# Designing a nanobody against a Flavobacterium SnoaL-like protein

This site on a SnoaL-like domain-containing protein from Flavobacterium posed a problem of mixed chemistry. Leucines and phenylalanines from a helix and nearby strands lay among lysines, glutamates and aspartates. A binder had to cover the greasy parts without stripping water from charged groups and leaving them unpartnered.

Target sequence: MDDEDLRTKRVVETFLEQLGNKDPEKIASCFAENIDWYIFESPKFPWTGRRTKRSDVAVVFKTLFSYFVENKDKFLLDSFIIDGNEAAIFAQLGRRFKNSDKDFLMYIAIHFKVENGKISKFYLYEQTPILEKAYE

Starting nanobody: QVQLQESGGGLVQPGGSLRLSCAASGSSISSYNVGWYRQAPGKQREPVAISEFFSYKEYAEPVKGRFTISRDNAQNKVYLQMNSLKPEDTAVYYCWLKSVFRGAESWGQGTQVTVSS

Computed backbone of the complex, before any changes:
């Protein structure tokens, strides 16, 4: 793993650490001011879809965390692939909805690009039908 | 290299409470699954409570409702609040960390908890 790969890995690891800490402002600080951002869209979940600014990121996670019970989040890393300034994570993500008290566990993939020590691209591929079913 | 220091063990009467603390140094615990294991004399070490990286918490059946694990990533500490203690809880309690990204485990030296009249 060369020096660029290691820098990319560290930026992504830092993002995952802040995500686990559940501090929306610290999560947002991992991102560039302008971002290429997509979370697989659902009309049921206002945190999904496209965003373009770091300032949107804190709002996304504030909204997201408001839907879920605080102490029931699972993250099961499967693979972490790094190539230059790009990375991909394959994992399972689980949470419990406050409204339905239902758990889910879904496969996810995240595509990152890192520029100047910040995440400039973030695409979260997730199993939207599993998420929507757990919300009902 | 993560180093772990437990504190808060001791002798307590049945029905009493203790709070165990584990201070981590050498690395941030924010990327770790953390927990407490215990080992009674002549028994194998067993998990007691685990606080996963993303926040999922798991408890051994005999301690559910009585013990609460918590973590403070900012202060690099893990806690175990133990209420309604029973003689069966007597054991050496070990702080445990497992790296999410590397899989490496770290163990404390242990702290004795004795529940006796």
């Amino acid at each position: 793993m060369d020096d660029e790969d290691l820098r990319t890995k560290r930026v992504v690891e830092t993002f995952l650490e802040q995500l686990g800490n559940k501090d929306p402002e610290k999560i947002a600080s991992c991102f560039a001011e302008n971002i290429d951002w997509y979370i697989f869209e659902s009309p049921k979940f206002p945190w999904t879809g496209r965003r373009t600014k770091r300032s949107d990121v804190a709002v996304v996670f504030k909204t997201l965390f408001s839907y879920f019970v605080e102490n029931k989040d699972k993250f099961l890393l499967d693979s972490f692939i790094i190539d230059g300034n790009e990375a991909a994570i394959f994992a399972q993500l689980g949470r419990r909805f406050k409204n339905s008290d239902k758990d889910f566990l879904m496969y996810i993939a995240i595509h990152f690009k890192v520029e100047n020590g910040k995440i400039s691209k973030f695409y979260l591929y997730e199993q939207t039908p599993i998420l929507e079913k757990a919300y009902e | 290299q993560v180093q772990l220091q437990e504190s808060g063990g001791g002798l307590v009467q049945p029905g009493g409470s203790l709070r165990l603390s584990c201070a981590a140094s050498g690395s941030s615990i924010s990327s770790y699954n953390v927990g407490w294991y215990r080992q009674a004399p002549g028994k194998q070490r067993e998990p007691v409570a685990i606080s996963e990286f993303f926040s999922y918490k798991e408890y051994a059946e005999p301690v559910k409702g009585r013990f609460t694990i918590s973590r403070d990533n900012a202060q690099n500490k893990v806690y175990l609040q133990m209420n309604s203690l029973k003689p069966e809880d007597t054991a050496v309690y070990y702080c445990w960390l497992k790296s999410v990204f590397r899989g490496a485990e770290s163990w404390g030296q242990g702290t004795q908890v004795t529940v006796s009249s």

All structures here were predicted, and every verdict on binding was computed from those modelled interfaces rather than measured. Numbering runs sequentially along each chain, with no antibody scheme applied. Mutations were always in the binder, and each design was built on, and compared with, the best design so far.

## 1. Positions 28 and 30

In the model, glycine in place of both Ser28 and Ser30 appeared to leave the nanobody worse at binding. In this first binding loop, CDR1, Ser28 had made no lasting contact, while Ser30 had only brushed target Glu17 and Asn21. The variant could not be placed reliably, and such faint contacts did not explain why. Both serines stayed.

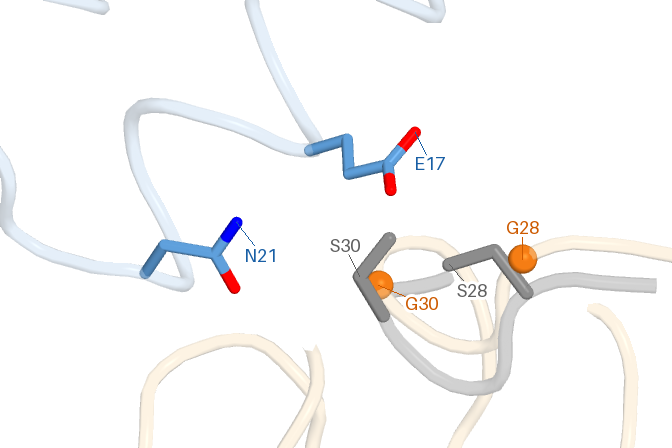
Glycine in place of Ser28 and Ser30 near target Glu17 and Asn21, with old side chains in gray, new ones in orange and target residues in blue. Dashes in these pictures mark polar contacts in a single prediction; the text counts only contacts that most of the models share.

## 2. Positions 30 and 31

Swapping in glycine for Ser30 and alanine for Ser31 was predicted to make a weaker binder. Ser31 had rested against Glu17 on the target helix, with Ser30 at the fringe. No dependable binding geometry emerged. Losing hydroxyls beside a polar surface may have mattered in this setting, though neither mutation could be blamed alone. The starting design remained the best so far.

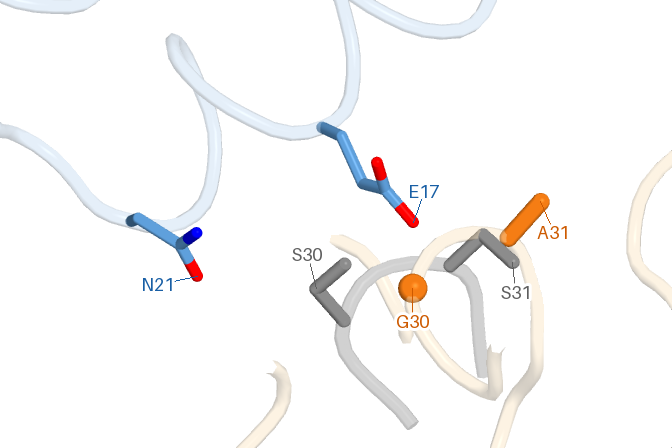
Glycine in place of Ser30 and alanine in place of Ser31, with target Glu17 and Asn21.

## 3. Positions 31, 54 and 55

The design with alanine in place of Ser31, leucine in place of Phe54 and glycine in place of Ser55 was a better predicted binder. In CDR2, Phe54 had lain against target Leu19, Gly20, Asp73, Lys74, Phe75 and Leu93. Leucine kept Leu19, Asp73 and Phe75, and added a backbone hydrogen bond to target Lys22.

Gly55 gave up the serine's hydrogen bond to the backbone of target Glu70, Ala31 only grazed target Glu17, and binder Phe53 stopped packing on target Leu16 and Glu17. Perhaps a smaller hydrophobe beside a flexible glycine let the loop sit more comfortably, despite these losses. All three mutations were carried forward.

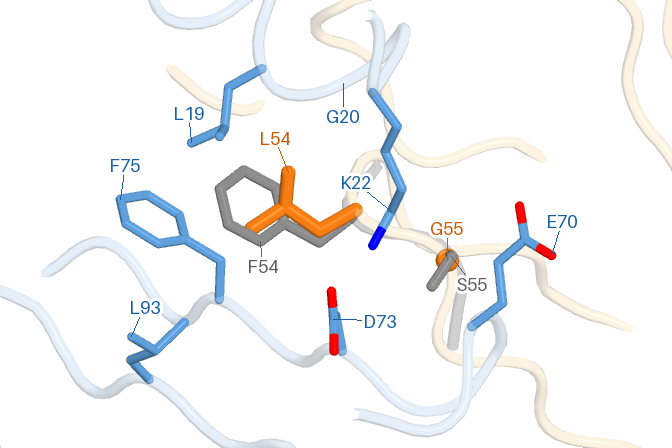
Leucine in place of Phe54 and glycine in place of Ser55, with target Leu19, Gly20, Lys22, Glu70, Asp73, Phe75 and Leu93.

## 4. Positions 30, 57 and 101

Glycine in place of Ser30, leucine in place of Lys57 and isoleucine in place of Phe101 brought a gain in predicted affinity. Ile101, in CDR3, covered target Glu13, Leu16 and Phe80 as the phenylalanine had, so that patch did not seem to need a ring. Leu57 packed against target Asn71, which the lysine had hardly reached.

By this stage Ser30 had been packing on target Glu17 and hydrogen-bonding to Asn21. Glycine gave up both, while neighbouring Ala31 gained contact with target Leu16. The extra nonpolar packing may have paid for that loss. The set was kept, showing that Gly30 could belong to an improved design after all.

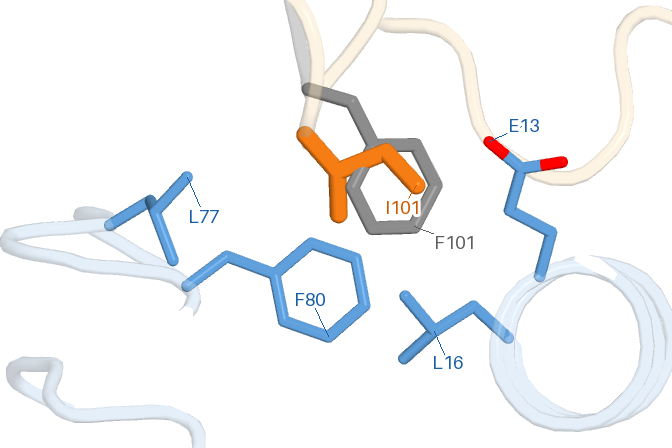
Isoleucine in place of Phe101, with target Glu13, Leu16, Leu77 and Phe80.

## 5. Positions 52 and 103

Glutamine in place of Glu52 and arginine in place of Gly103 appeared, in the model, to improve binding. Glu52 had formed a salt bridge with target Lys74, whereas glutamine hydrogen-bonded to the backbone of target Phe75. Arg103 reached the backbone of target Leu77 and Asp78, where glycine had made no regular contact.

Exposed salt bridges often contribute little because water competes for both partners, so bonds to a strand's fixed backbone were plausibly a good trade. The pair also made the binder more positive beside an acid-rich surface. Both were carried forward.

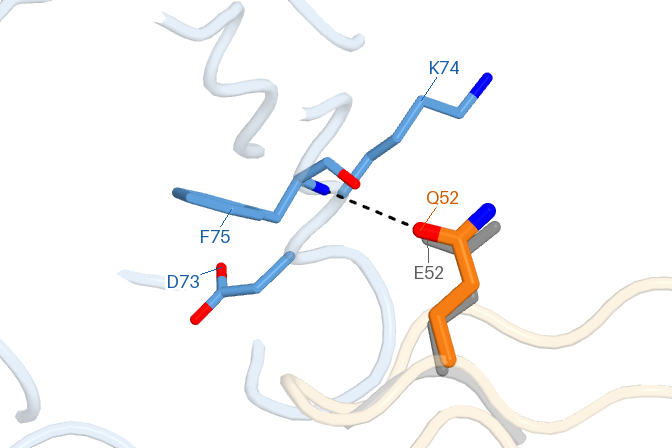
Glutamine in place of Glu52, with target Asp73, Lys74 and Phe75.

## 6. Positions 30 and 103

Putting arginine in place of Gly30 and tyrosine in place of Arg103 was predicted to give a much weaker binder. The model no longer settled on a trustworthy complex. Gly30 had lain close to target Leu16, Glu17, Gly20 and Asn21, where arginine may not have fitted. Tyrosine also removed the group that had bonded to the backbone of target Leu77 and Asp78. Neither was kept.

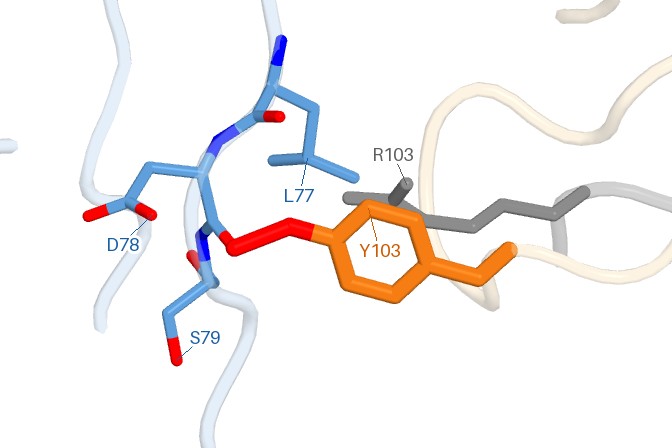
Tyrosine in place of Arg103, with target Leu77, Asp78 and Ser79.

## 7. Positions 54, 56 and 101

The variant with arginine in place of Leu54, glycine in place of Tyr56 and leucine in place of Ile101 was computed to bind far worse. Its placement was uncertain, so only the old contacts offered clues. Arginine would have brought a charge to the greasy patch at target Leu19 and Phe75. Glycine removed the ring lying along target Lys72 and Lys74, and may have loosened the backbone pairing with Asp73. The change at 101, beside target Leu16 and Phe80, was milder but could not be judged separately. All three were dropped.

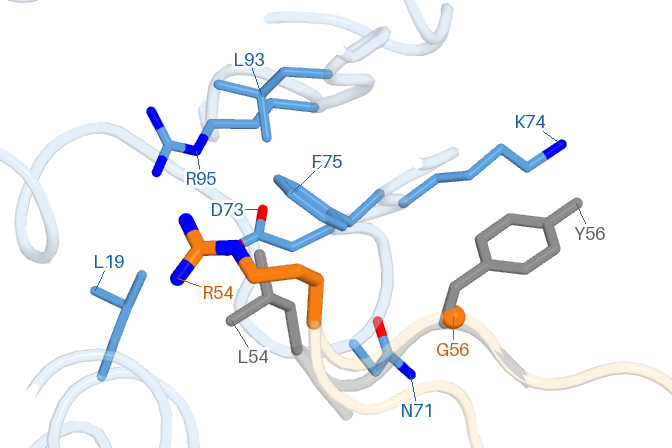
Arginine in place of Leu54 and glycine in place of Tyr56, laid onto the earlier design's pose, with target Leu19, Asp73, Lys74, Phe75 and Leu93.

## 8. Positions 53 and 55

Leucine in place of Phe53 and serine in place of Gly55 caused a large loss of predicted affinity. No convincing docked arrangement remained. Phe53 had covered target Gly20 and Phe75, and a flat ring may suit the exposed backbone at a glycine better than a branched chain does. Gly55 had skimmed target Glu70, Asn71 and Asp73. Serine had been accommodated there in the starting design, so any penalty from it presumably depended on the intervening mutations. The pair was discarded.

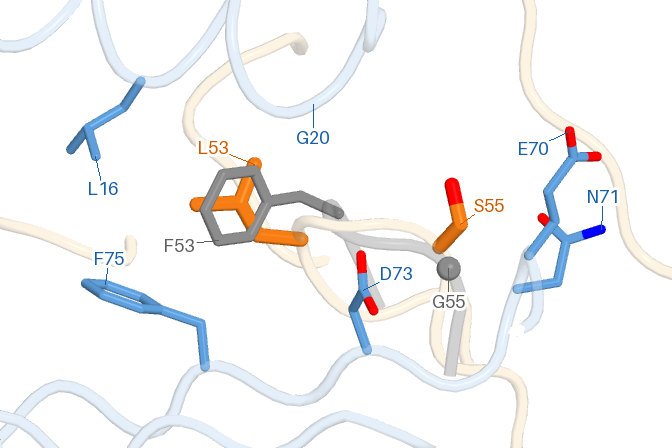
Leucine in place of Phe53 and serine in place of Gly55, with target Leu16, Gly20, Glu70, Asn71, Asp73 and Phe75.

## 9. Positions 28, 55 and 103

With valine in place of Ser28, threonine in place of Gly55 and aspartate in place of Arg103, the modelled nanobody appeared far worse at binding. It lacked a credible position on the target. Aspartate could not donate arginine's hydrogen bonds and would have put a negative charge near target Asp78. Branched threonine may have strained CDR2 beside target Glu70 and Asn71. Ser28 had only grazed target Glu17, leaving valine's role unclear. None was retained.

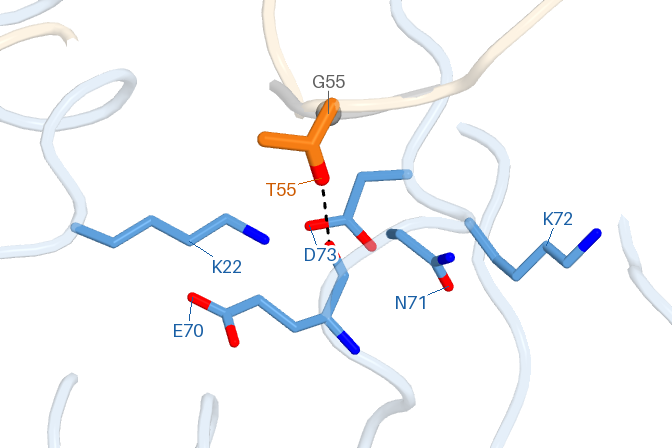
Threonine in place of Gly55, with target Lys22, Glu70, Asn71, Lys72 and Asp73.

## 10. Positions 27 and 56

Swapping in arginine for Ser27 and isoleucine for Tyr56 made a much weaker binder by prediction. Ser27 had just brushed target Glu17. Arginine formed a salt bridge with target Glu13 but also approached the like charge of target Arg10. Ile56 still packed along target Lys72 to Lys74, yet lost the backbone hydrogen bond with Asp73.

Binder Leu54 also slipped off target Phe75, while Ser28 and Phe53 gained packing on target Glu17 and Leu16, respectively. A loosened CDR2 and charge repulsion may have outweighed those gains. Both mutations were dropped.

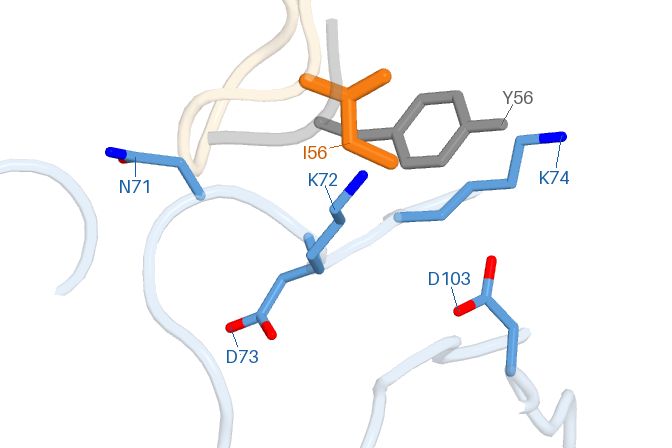
Isoleucine in place of Tyr56, with target Asn71, Lys72, Asp73 and Lys74.

## 11. Positions 30, 55 and 101

The design with glutamate in place of Gly30, tryptophan in place of Gly55 and arginine in place of Ile101 was a far poorer predicted binder. The model could not place it with confidence. Judging from the earlier geometry, glutamate would have faced target Glu17, tryptophan could have crowded the target loop from Glu70 to Asp73, and arginine would have brought charge onto target Leu16 and Phe80. Any of these could have hurt, and the best design so far stood.

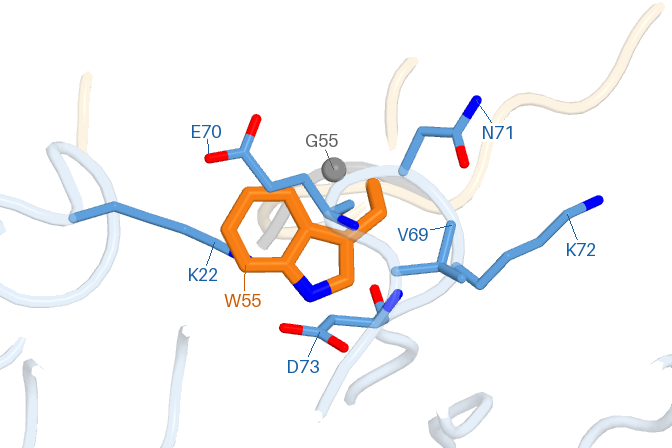
Tryptophan in place of Gly55, laid onto the earlier design's pose, with target Lys22, Glu70, Asn71, Lys72 and Asp73.

## 12. Position 28

Glycine in place of Ser28, on its own, gave a gain in predicted affinity. Either residue only grazed target Glu17, and the difference showed up nearby. Binder Gly30 and Ala31 gained backbone hydrogen bonds to Glu17, while Ala31 lost its packing against it. Extra flexibility probably let CDR1 turn its backbone toward the glutamate.

Gly28 was carried forward. The same two glycines, at 28 and 30, had lowered predicted binding in design 1, so their value seemed to depend on the rest of the binder.

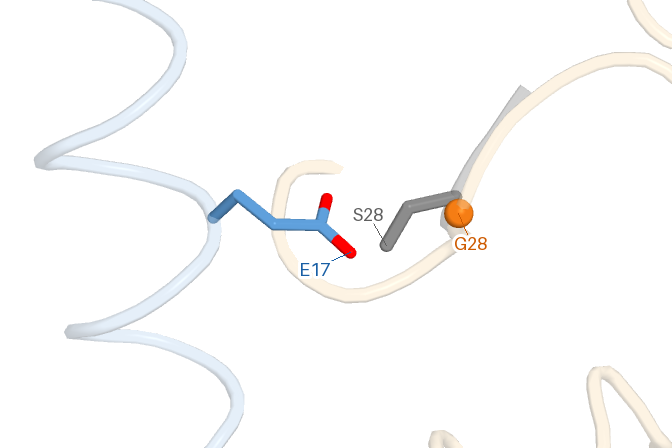
Glycine in place of Ser28, with target Glu17.

## 13. Positions 54, 55 and 103

In the model, glutamate in place of Leu54, asparagine in place of Gly55 and isoleucine in place of Arg103 left the nanobody much worse at binding. No reliable complex resulted. Glutamate would have set an acid against target Leu19 and Phe75, next to Asp73. Asparagine added bulk near target Glu70, and isoleucine had no side-chain donor for the backbone of target Leu77 and Asp78. The effects could not be separated, and none of the mutations was kept.

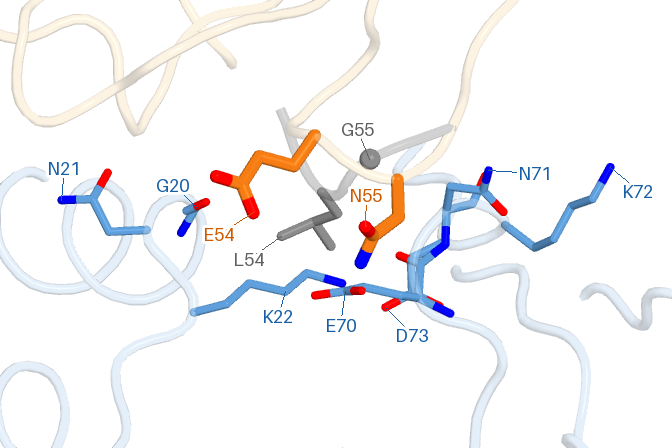
Glutamate in place of Leu54 and asparagine in place of Gly55, laid onto the earlier design's pose, with target Gly20, Lys22, Glu70, Asn71 and Asp73.

## 14. Position 99

Swapping in histidine for Ser99 was predicted to produce a stronger binder. The serine had made no persistent contact, whereas the larger, still polar histidine packed against target Glu13. Binder Arg102 also went from an unfavorable charge encounter with target Lys9 to packing against it. This lone mutation therefore seemed to extend the interface and help reposition its CDR3 neighbour. It was carried forward.

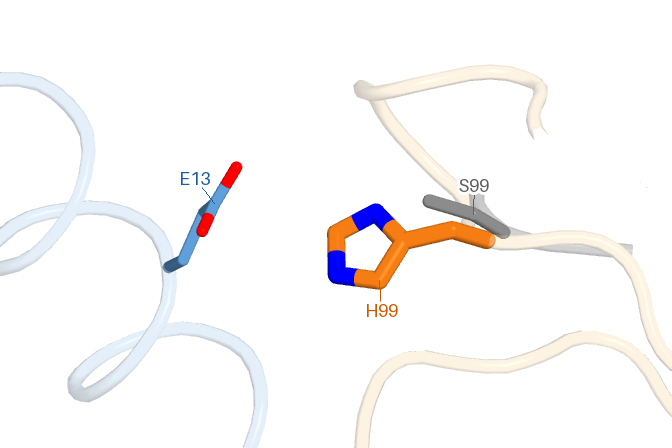
Histidine in place of Ser99, with target Glu13.

## 15. Positions 30, 56 and 103

The variant with serine in place of Gly30, phenylalanine in place of Tyr56 and glutamine in place of Arg103 was predicted to bind about as well as the best design so far. Phe56 preserved both the packing on target Lys72 and Lys74 and the backbone bond to Asp73, suggesting that tyrosine's hydroxyl was dispensable. Ser30 went beyond glycine's light touch, packing on target Glu17 and bonding to its backbone. Gln103 packed on target Leu77, which Arg103 by then only brushed.

Elsewhere, binder Leu54 lost target Phe75, and binder Asn73 lost its bond to the backbone of target Gly20. Gains and losses apparently cancelled, and the mutations were not adopted.

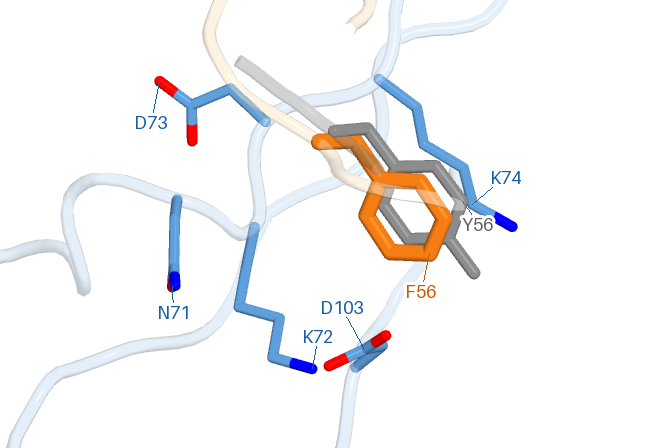
Phenylalanine in place of Tyr56, with target Asn71, Lys72, Asp73 and Lys74.

## What the predictions favored

Design 14 was the best overall, with a confidently modelled interface and far better predicted binding than the start. It carried the mutations Gly28, Gly30, Ala31, Gln52, Leu54, Gly55, Leu57, His99, Ile101 and Arg103.

Final sequence: QVQLQESGGGLVQPGGSLRLSCAASGSGIGAYNVGWYRQAPGKQREPVAISQFLGYLEYAEPVKGRFTISRDNAQNKVYLQMNSLKPEDTAVYYCWLKHVIRRAESWGQGTQVTVSS

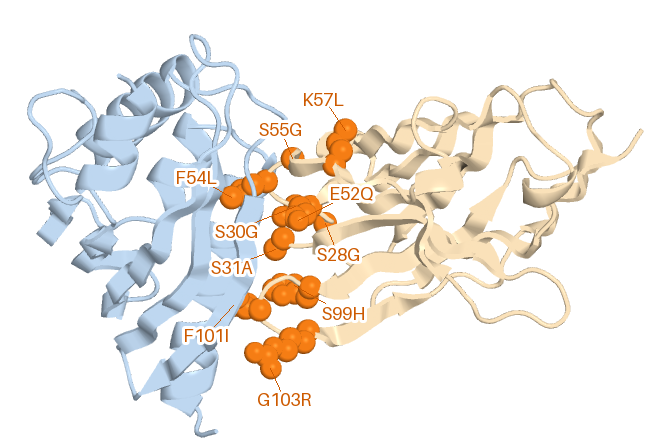
The whole final complex, with the target in pale blue, the binder in pale orange and side chains that differ from the start as orange spheres.

The predictions favored nonpolar side chains over the target's Leu16, Leu19, Phe75, Leu77 and Phe80. The binder supplied a ring at 53, leucine at 54, valine at 100 and isoleucine at 101. An aromatic residue at 56 lay along target Lys72 and Lys74, with its backbone paired to Asp73.

Around that core, the models favored neutral hydrogen bonding, from binder Gln52 to the backbone of target Phe75 and from framework Asn73 to target Gly20 and Asn21. Binder His99 packed on target Glu13, and Arg102 formed a salt bridge with it. Small residues suited binder positions 28, 30 and 31 beside the target helix, as did glycine at 55. At 103, arginine or glutamine appeared workable.

The things to avoid were charge at 54 or 101, large side chains at 30 or 55, loss of the rings at 53 or 56, and like charges facing target Arg10, Glu17 or Asp78. These warnings all came from designs with several mutations, so each remained an inference about predicted binding.